The target was the head-tail adaptor protein from Streptomyces.

Target sequence: MGTERVWAYRVEEPHGSHGWRPHGGPSHRWRGRVTTESRSEDAKYVAALVTTDLVTEWKVNGVSEQHVRVIVWAGEEGTGPEDAVFTLEIRPNVDGK

Starting minibinder sequence: MSLDIIARDNEEGNEYMIITISKISENRLKLRIYYAGKPESSESVQSLLLKFIYAALFGDDKNIEFIIIEEEVDPDELLRRLRQ

Folding the sequences together gives this model.
């Protein structure tokens, strides 16, 4: 019997002074569910998959790295990083410091 | 060029990690890893992230050399860096 698990994820971008909003416009393209089949494929694996897809799209479209965060929950989508299993934020250094 | 990757692992407590990635040369990257929490979680996150995100961000796959520097920091210091 395998260790099949479902993970929900959402990619967000900064909005306003301190807020965040779903990344990818009205289609909600960067949120969904991932089903994993092994114990080694956990929330970190899901975050890495989603991030890899994000960065690949940026490279294909010729755009610079963007400030985003990838939030992963066990099972169903939650509220934010505070109730997530794993969160990964990409914060580009504006001036390279 | 550099960027920060901030990872938060809540499954076994509040474990945070900041990975600063800098390109040293065409095939060489320096990763400085600041963490607070259990070392096992750091090693797991580091291993997985290097495999996927690194290949996507900086290079395809080829003979890319890593220089990895790990530094355990106080949780309050890490949170301070996250807020800037």
């Amino acid at each position: 019997m395998g260790t099949e698990r479902v993970w929900a994820y959402r990619v967000e971008e900064p909005h306003g002074s301190h807020g965040w909003r779903p990344h990818g416009g009205p289609s909600h393209r960067w949120r969904g569910r991932v089903t994993t089949e092994s114990r080694s494929e956990d929330a970190k694996y899901v975050a890495a998959l989603v991030t890899t897809d994000l960065v690949t799209e940026w490279k294909v479209n010729g755009v610079s790295e963007q400030h985003v965060r990838v939030i992963v929950w066990a099972g169903e989508e939650g509220t934010g990083p505070e109730d997530a299993v794993f969160t990964l934020e990409i914060r580009p250094n504006v001036d390279g410091k | 060029m550099s960027l920060d990757i901030i990872a938060r692992d809540n499954e076994e407590g509040n474990e945070y990690m900041i990975i600063t990635i800098s390109k040293i040369s065409e095939n060489r990257l320096k990763l400085r890893i600041y963490y607070a929490g259990k070392p096992e979680s750091s090693e797991s996150v580091q291993s997985l992230l290097l495999k996927f995100i690194y290949a996507a961000l900086f290079g395809d796959d080829k003979n890319i050399e890593f220089i990895i520097i790990e530094e355990e920091v106080d949780p309050d210091e890490l949170l301070r860096r996250l807020r800037q």

All structures and effects on binding described here were computed rather than measured, and they may be mistaken.

The first candidate carried the binder mutation Arg8Leu and ranked lower than the starting sequence. Arg8, in the binder's first strand, had formed a backbone hydrogen bond with target Thr87. The mutant could not be placed reliably on the target. Leucine can make the same backbone bond, so the side chain probably mattered, perhaps because a nonpolar group was ill suited to the surface near target Glu82. The starting design remained the parent sequence.

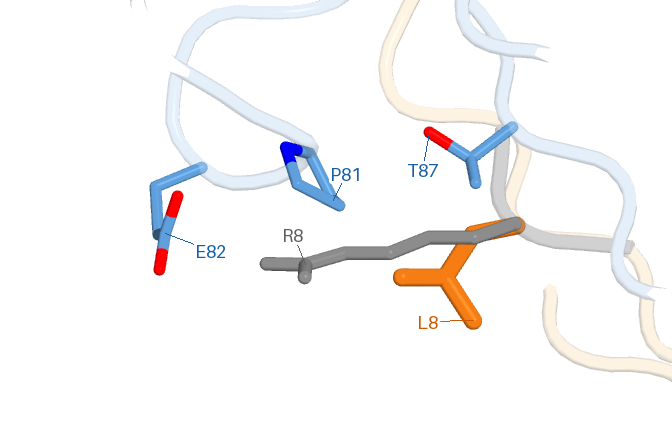
Arg8Leu near target Pro81, Glu82 and Thr87, with the old side chain in gray, the new one in orange and target residues in blue. In every panel, a dashed line is a polar contact in that particular model; the text follows the consensus of the predictions, so the two can differ.

Ala7Gln ranked far lower and was discarded. Ala7, on the same strand, had rested against target Phe86, whereas the glutamine variant yielded no dependable model of the complex. A polar amide was probably a poor partner for the hydrophobic patch formed by target Phe86 and Leu88.

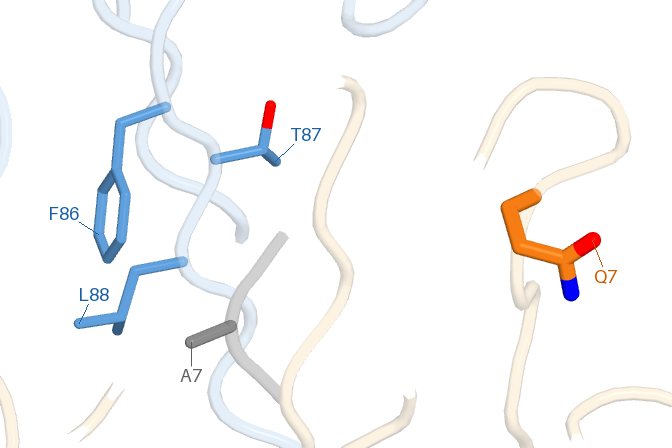
Ala7Gln, with the variant laid onto the earlier design's pose, beside target Phe86, Thr87 and Leu88.

Ala7Ile combined with Arg8His ranked higher and became the parent sequence. Ile7 kept the contact with target Phe86, and His8 kept the backbone bond to target Thr87. Binder Glu11 gained a backbone bond with target Val85, while binder Asp9 lost its salt bridge to target Lys44 and binder Asn10 its hydrogen bond to the target Pro81 backbone. Isoleucine favors strands and offers more nonpolar surface than alanine, which may have helped, but this candidate did not separate the two mutations.

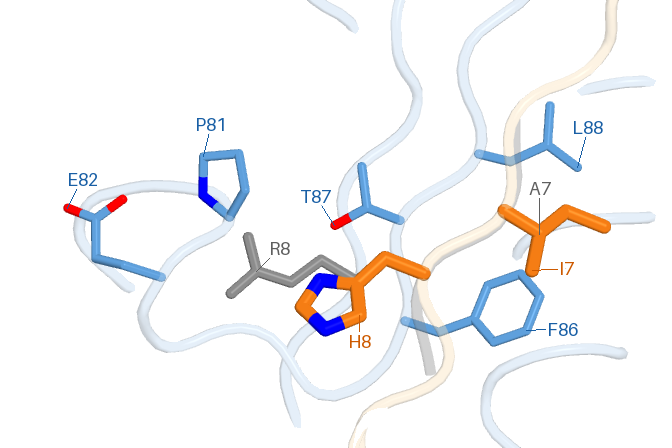
Ala7Ile and Arg8His with target Pro81, Glu82, Phe86, Thr87 and Leu88.

With Val45Met and Ala56Leu, the ranking was essentially unchanged, and neither was kept. In the binder's first helix, Val45 had lain against target Lys44, whereas Met45 only grazed target Phe86. In the second helix, Ala56 had touched target Thr52 and Val55; Leu56 retained Val55 and made a backbone hydrogen bond to target Lys59. Binder Phe52 lost contact with target Tyr45. The larger side chains seemed to trade contacts without a net benefit.

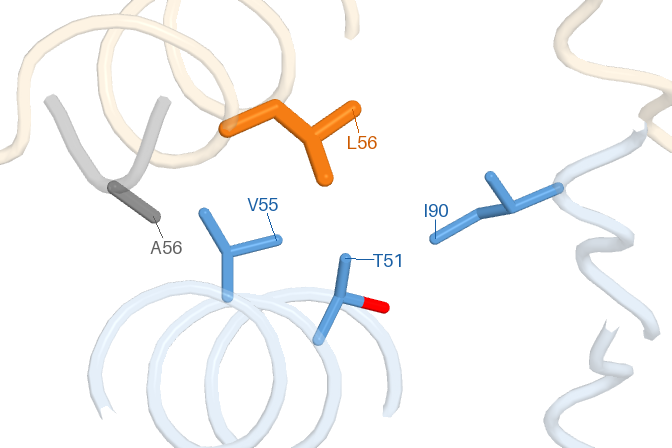
Ala56Leu, with the old binder laid onto the new pose, near target Thr51, Val55 and Ile90.

Asp74Ser made the binder more likely to bind, by the model, and was carried forward. Neither aspartate nor serine at this loop position had a persistent contact with the target. Elsewhere, binder Asp4 gained a salt bridge to target Arg91. Any effect was presumably indirect, perhaps through the loop's shape or the removal of a negative charge, and the local contacts did not explain it.

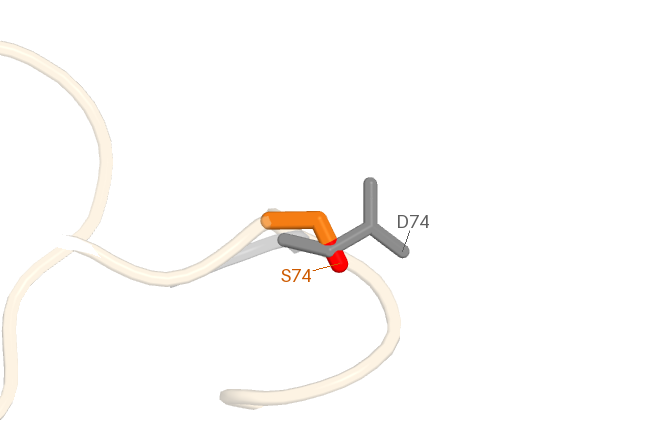
Asp74Ser, with no target residue close enough to be drawn.

Leu3Glu together with Ile6Leu ranked about level with the parent sequence, which was retained. In the first strand, Leu3 had leaned on target Glu65, and Glu3 put a like charge beside it. Leu6 reproduced the backbone bond of Ile6 to target Glu89 and its packing against target Glu89 and Arg91. Binder Asn10 lost a hydrogen bond to the target Ala84 backbone, and binder Ala56 lost contact with target Thr52. The expected charge repulsion was either small or offset.

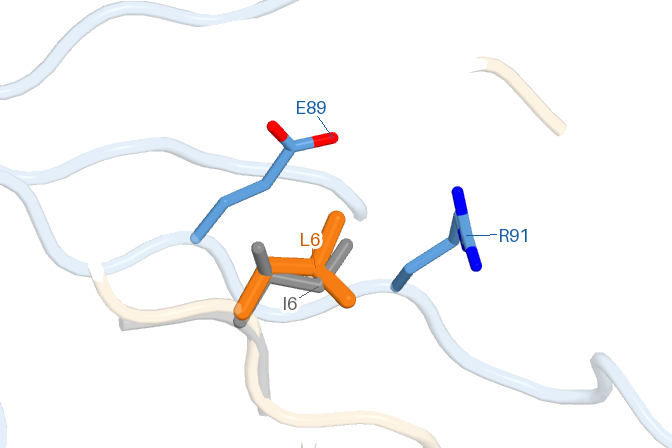
Ile6Leu beside target Glu89 and Arg91.

The candidate bearing Leu48Asp ranked higher and replaced the parent sequence. Leu48, in the second helix, had packed against target Lys44 and Tyr45. Asp48 made no lasting target contact, and binder Ala56 no longer met target Thr52. These losses did not account for the gain. Aspartate might have suited the beginning of the helix or the nearby positive charge of target Lys44, although no salt bridge was seen.

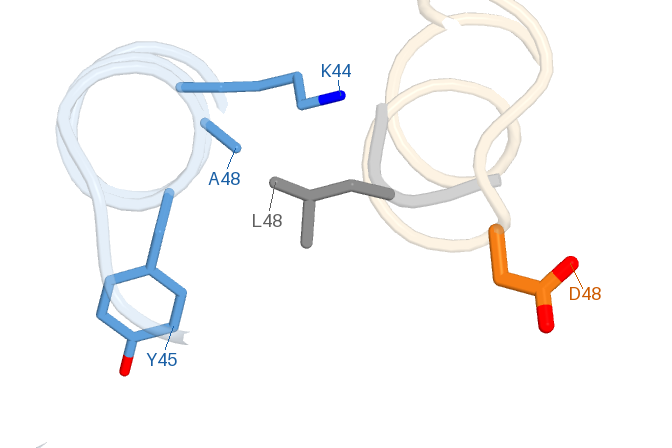
Leu48Asp near target Lys44, Tyr45 and Ala48.

Glu11Asp with Ala56Val was less likely to bind, by the model, and was rejected. In the loop after the first strand, Glu11 had sat near the like charge of target Asp42, whereas Asp11 lay against target Val85. Ala56 had only brushed target Val55 and Lys59; Val56 contacted target Thr52 and Val55 and made a backbone hydrogen bond to Lys59. Binder Phe52 also reached target Thr52. The contacts therefore gave no reason for the decline. Valine's poor fit to helices was one possible cause, but the shortened loop residue could equally have been responsible.

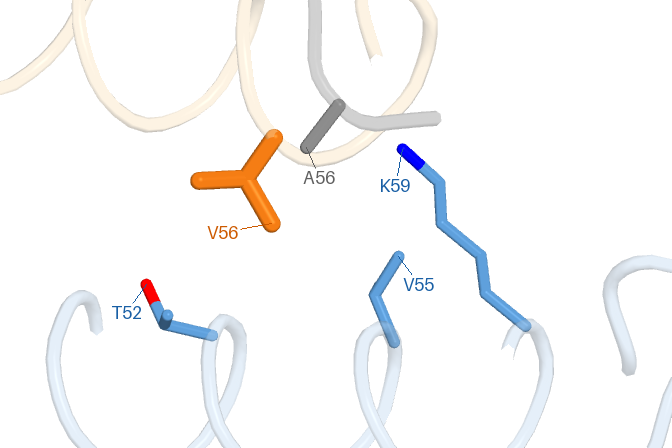
Ala56Val with target Thr52, Val55 and Lys59.

Pairing Ser2Gln with Asp4Leu lowered the ranking sharply, and the parent sequence stood. Ser2 had been in marginal contact with target Asn93, and Asp4 had held target Arg91 through both a backbone bond and a salt bridge. In the mutant the pose moved. Gln2 took over the backbone bond to Arg91, made a further hydrogen bond to it and touched target Val94, while Leu4 paired with target Glu89, displacing binder Ile6. Binder Met1 reached target Glu65, and binder Leu3 reached target Leu88 and Ile90. The strand had apparently slipped by two residues, possibly because the salt bridge had helped fix its register.

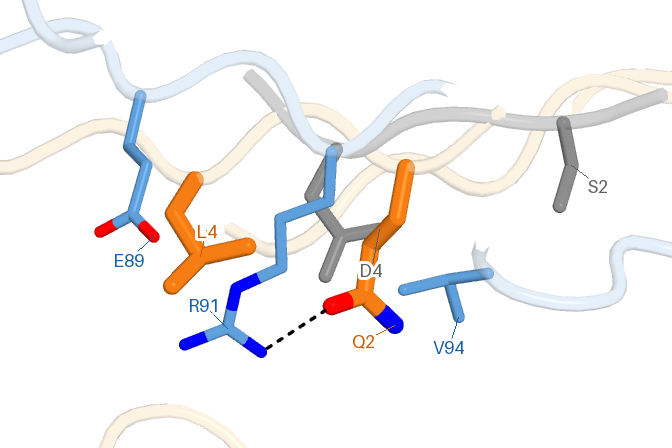
Ser2Gln and Asp4Leu, with the old binder laid onto the new pose, near target Glu89, Arg91 and Val94.

The combination of Ile5Tyr and Leu82Glu ranked far lower and was dropped. Ile5, in the first strand, had nestled against target Leu88 and Ile90, and Leu82, in the third helix, had made a backbone hydrogen bond to target Arg91. No trustworthy pose emerged for the mutant. Tyrosine may have been too bulky for the hydrophobic site, or glutamate may have disturbed the binder's own packing; the effects could not be separated.

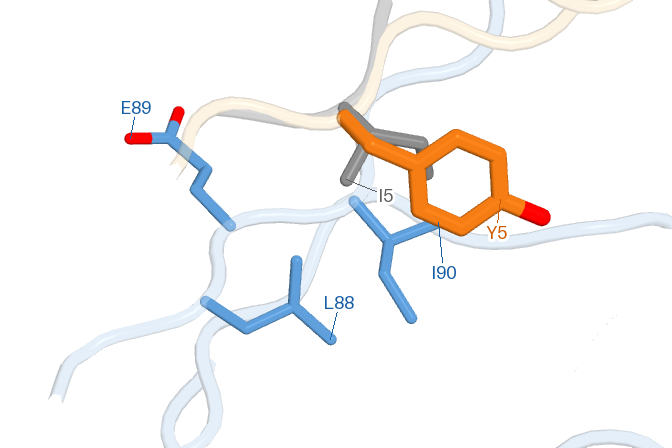
Ile5Tyr beside target Leu88, Glu89 and Ile90.

Gly59Pro ranked lower and was not adopted. Binder Gly59, in the loop after the second helix, had made only glancing contact with target Lys59, and Pro59 had no stable contact. So little was lost at the interface that backbone strain seemed the likelier cause, since proline cannot adopt many conformations open to glycine.

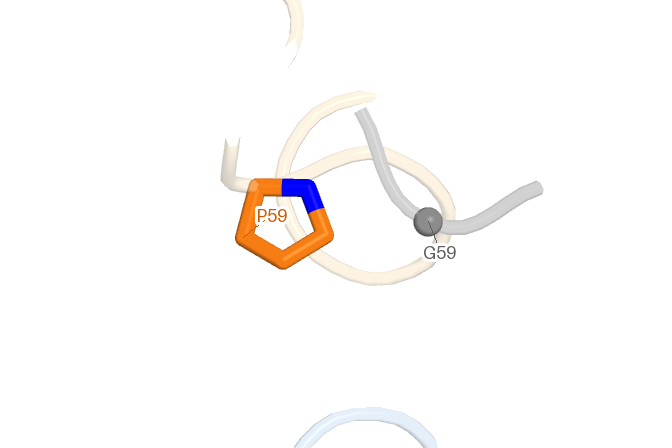
Gly59Pro, with the old binder laid onto the new pose and no target residue close enough to be drawn.

Leu3Thr with His8Arg ranked higher, and both entered the parent sequence. Leu3 had only skimmed target Glu65, Arg91 and Pro92, whereas Thr3 hydrogen-bonded to Glu65 and packed against Pro92. The restored Arg8 kept the backbone bond to target Thr87 and added a hydrogen bond to the target Pro81 backbone. Binder Leu49 and Ile53 gained contacts with target Lys44 and Thr52, respectively. Each new side chain supplied a hydrogen-bond donor for a nearby acceptor, so either or both could have contributed.

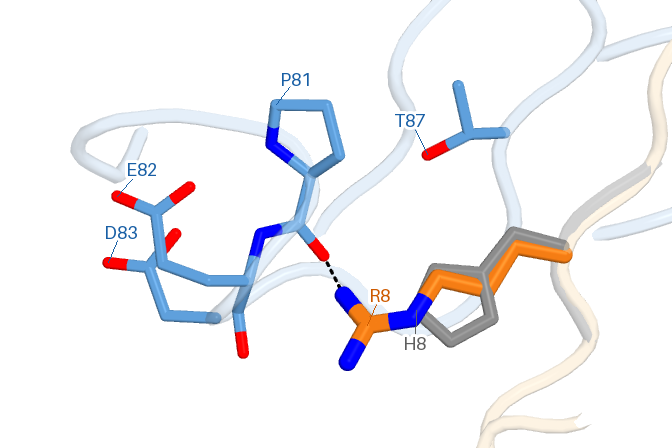
His8Arg with target Pro81, Glu82, Asp83 and Thr87.

Thr3Phe was much less likely to bind, by the model, and threonine was kept. Phe3 lay against target Glu65 but lost the hydrogen bond to it and the contact with target Pro92. Binder Arg8 lost its bond to target Pro81, and binder Ser44 and Leu49 lost their contacts with target Lys44. New packing by binder Val45, Phe52 and Ala56 did not compensate. Because leucine and glutamate had been tolerated here, the rigid bulk of the ring probably mattered in addition to the missing hydroxyl.

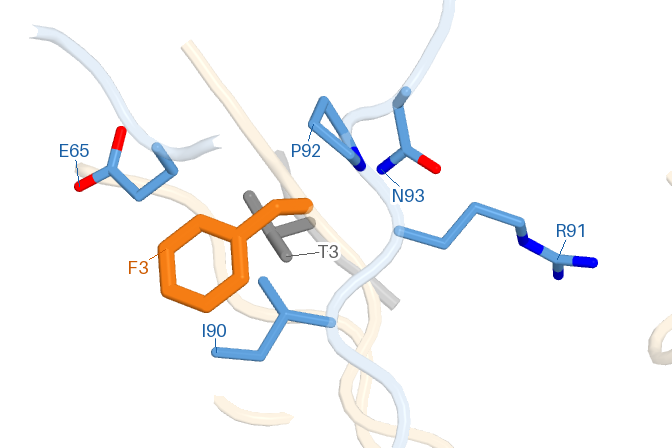
Thr3Phe among target Glu65, Ile90, Arg91, Pro92 and Asn93.

Ala56Leu on its own made no appreciable difference to the ranking and was left out. Ala56 had made a backbone hydrogen bond to target Lys59, whereas Leu56 packed against target Thr52, Val55 and Lys59. This face of the target helix evidently had room for leucine, but the added packing brought no predicted advantage.

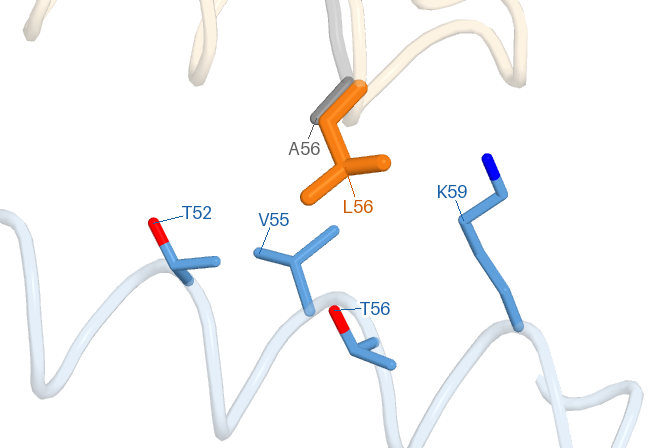
Ala56Leu beside target Thr52, Val55, Thr56 and Lys59.

The ranking also held steady with Phe52Leu, so the parent sequence was unchanged. Binder Phe52, in the second helix, had scarcely reached target Thr52. Leu52 had no consistent target contact, and binder Ile53 lost its contact with Thr52. The aromatic ring appeared to contribute little in this background.

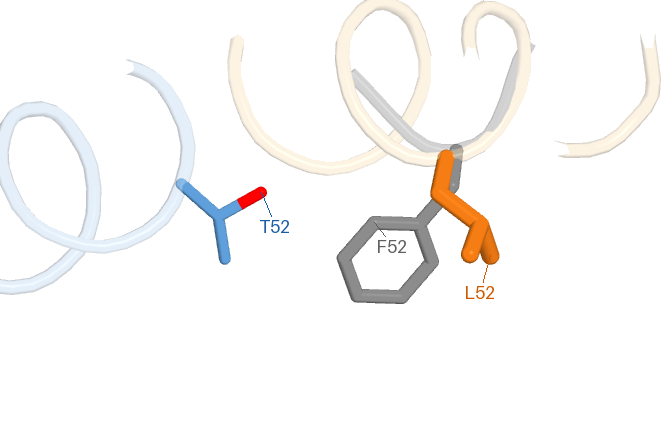
Phe52Leu near target Thr52.

Thr3Trp with Asp9Leu ranked far below the parent sequence and was discarded. Trp3 spread across target Trp58, Glu65, Ile90, Arg91 and Pro92 but gave up the hydrogen bond to Glu65. Leu9, at the other end of the strand, contacted target Phe86 as Asp9 had. Binder Asp4 and Ala56 gained packing and binder Glu11 no longer neighbored target Asp42, but binder Arg8 lost its bond to target Pro81 and binder Leu50 its contact with target Lys44. The result resembled that of Thr3Phe and suggested that aromatic bulk was unsuitable despite the broader contact, although Asp9Leu may have shared the blame.

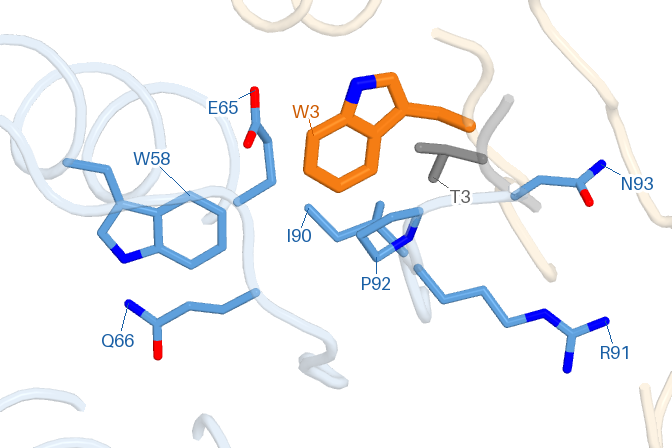
Thr3Trp among target Trp58, Glu65, Gln66, Ile90, Arg91, Pro92 and Asn93.

Leu82Ile ranked about the same as the parent sequence and was not retained. Both residues made a backbone hydrogen bond to target Arg91, an interaction that should depend little on which nonpolar side chain is present. The hydrogen bond to the target Pro81 backbone passed from binder Arg8 to binder Asn10.

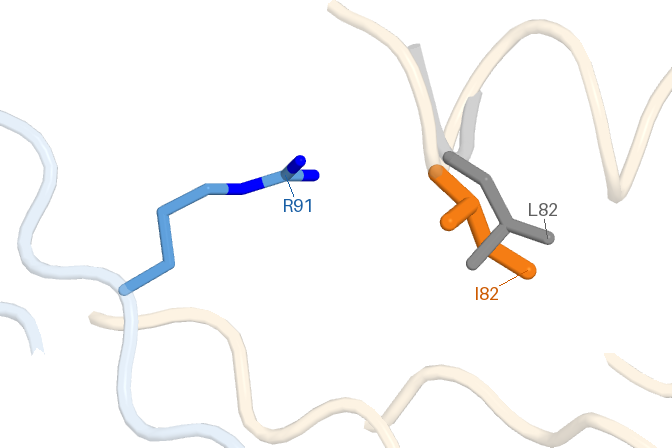
Leu82Ile beside target Arg91.

The best design carried Leu3Thr, Ala7Ile, Leu48Asp and Asp74Ser, with Arg8 restored. It ranked far higher than the starting design, and its interface was predicted with confidence.

Final sequence: MSTDIIIRDNEEGNEYMIITISKISENRLKLRIYYAGKPESSESVQSDLLKFIYAALFGDDKNIEFIIIEEEVSPDELLRRLRQ

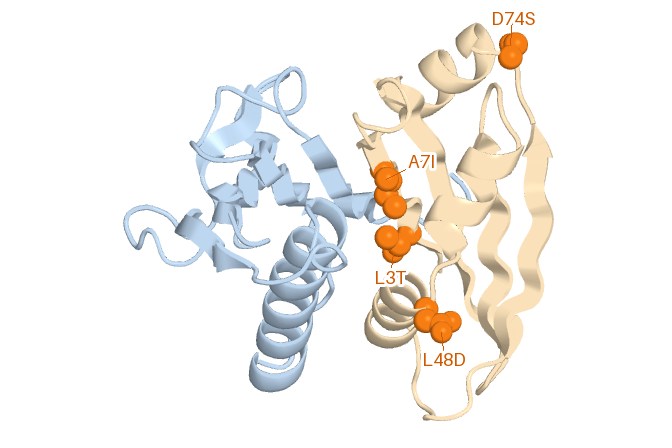
The final complex, with the target in pale blue, the binder in pale orange and side chains that differ from the start as orange spheres.

Overall, the predictions favored a binder strand paired with the target from Val85 to Asn93, with backbone bonds running from binder positions 2, 4, 6, 8 and 10 to target Asn93, Arg91, Glu89, Thr87 and Val85, respectively. Aliphatic side chains, Ile5 and Ile7 in the binder, suited the hydrophobic patch of target Phe86, Leu88 and Ile90. Around them, the preferred binder residues were polar: a compact Thr3 for target Glu65 and Pro92, an acidic Asp4 for target Arg91, and Arg8 for the target Pro81 backbone. Binder Leu49, Leu50, Ile53 and Leu57 covered the target helix from Lys44 to Val55, where neither a leucine at binder position 56 nor the ring at position 52 offered a predicted advantage. Binder Asp48 and Ser74 were favored without steady target contacts.

In the binder, the predictions argued against glutamine at position 7, leucine at position 8, aromatic residues at position 3 and proline at position 59. Tyrosine at position 5, glutamate at position 82, the loss of Asp4, and Glu11Asp with Ala56Val also warranted caution, although these were assessed only in pairs. Keeping the strand in register, with side chains matched to the local size and polarity, appeared to count for more than adding contacts.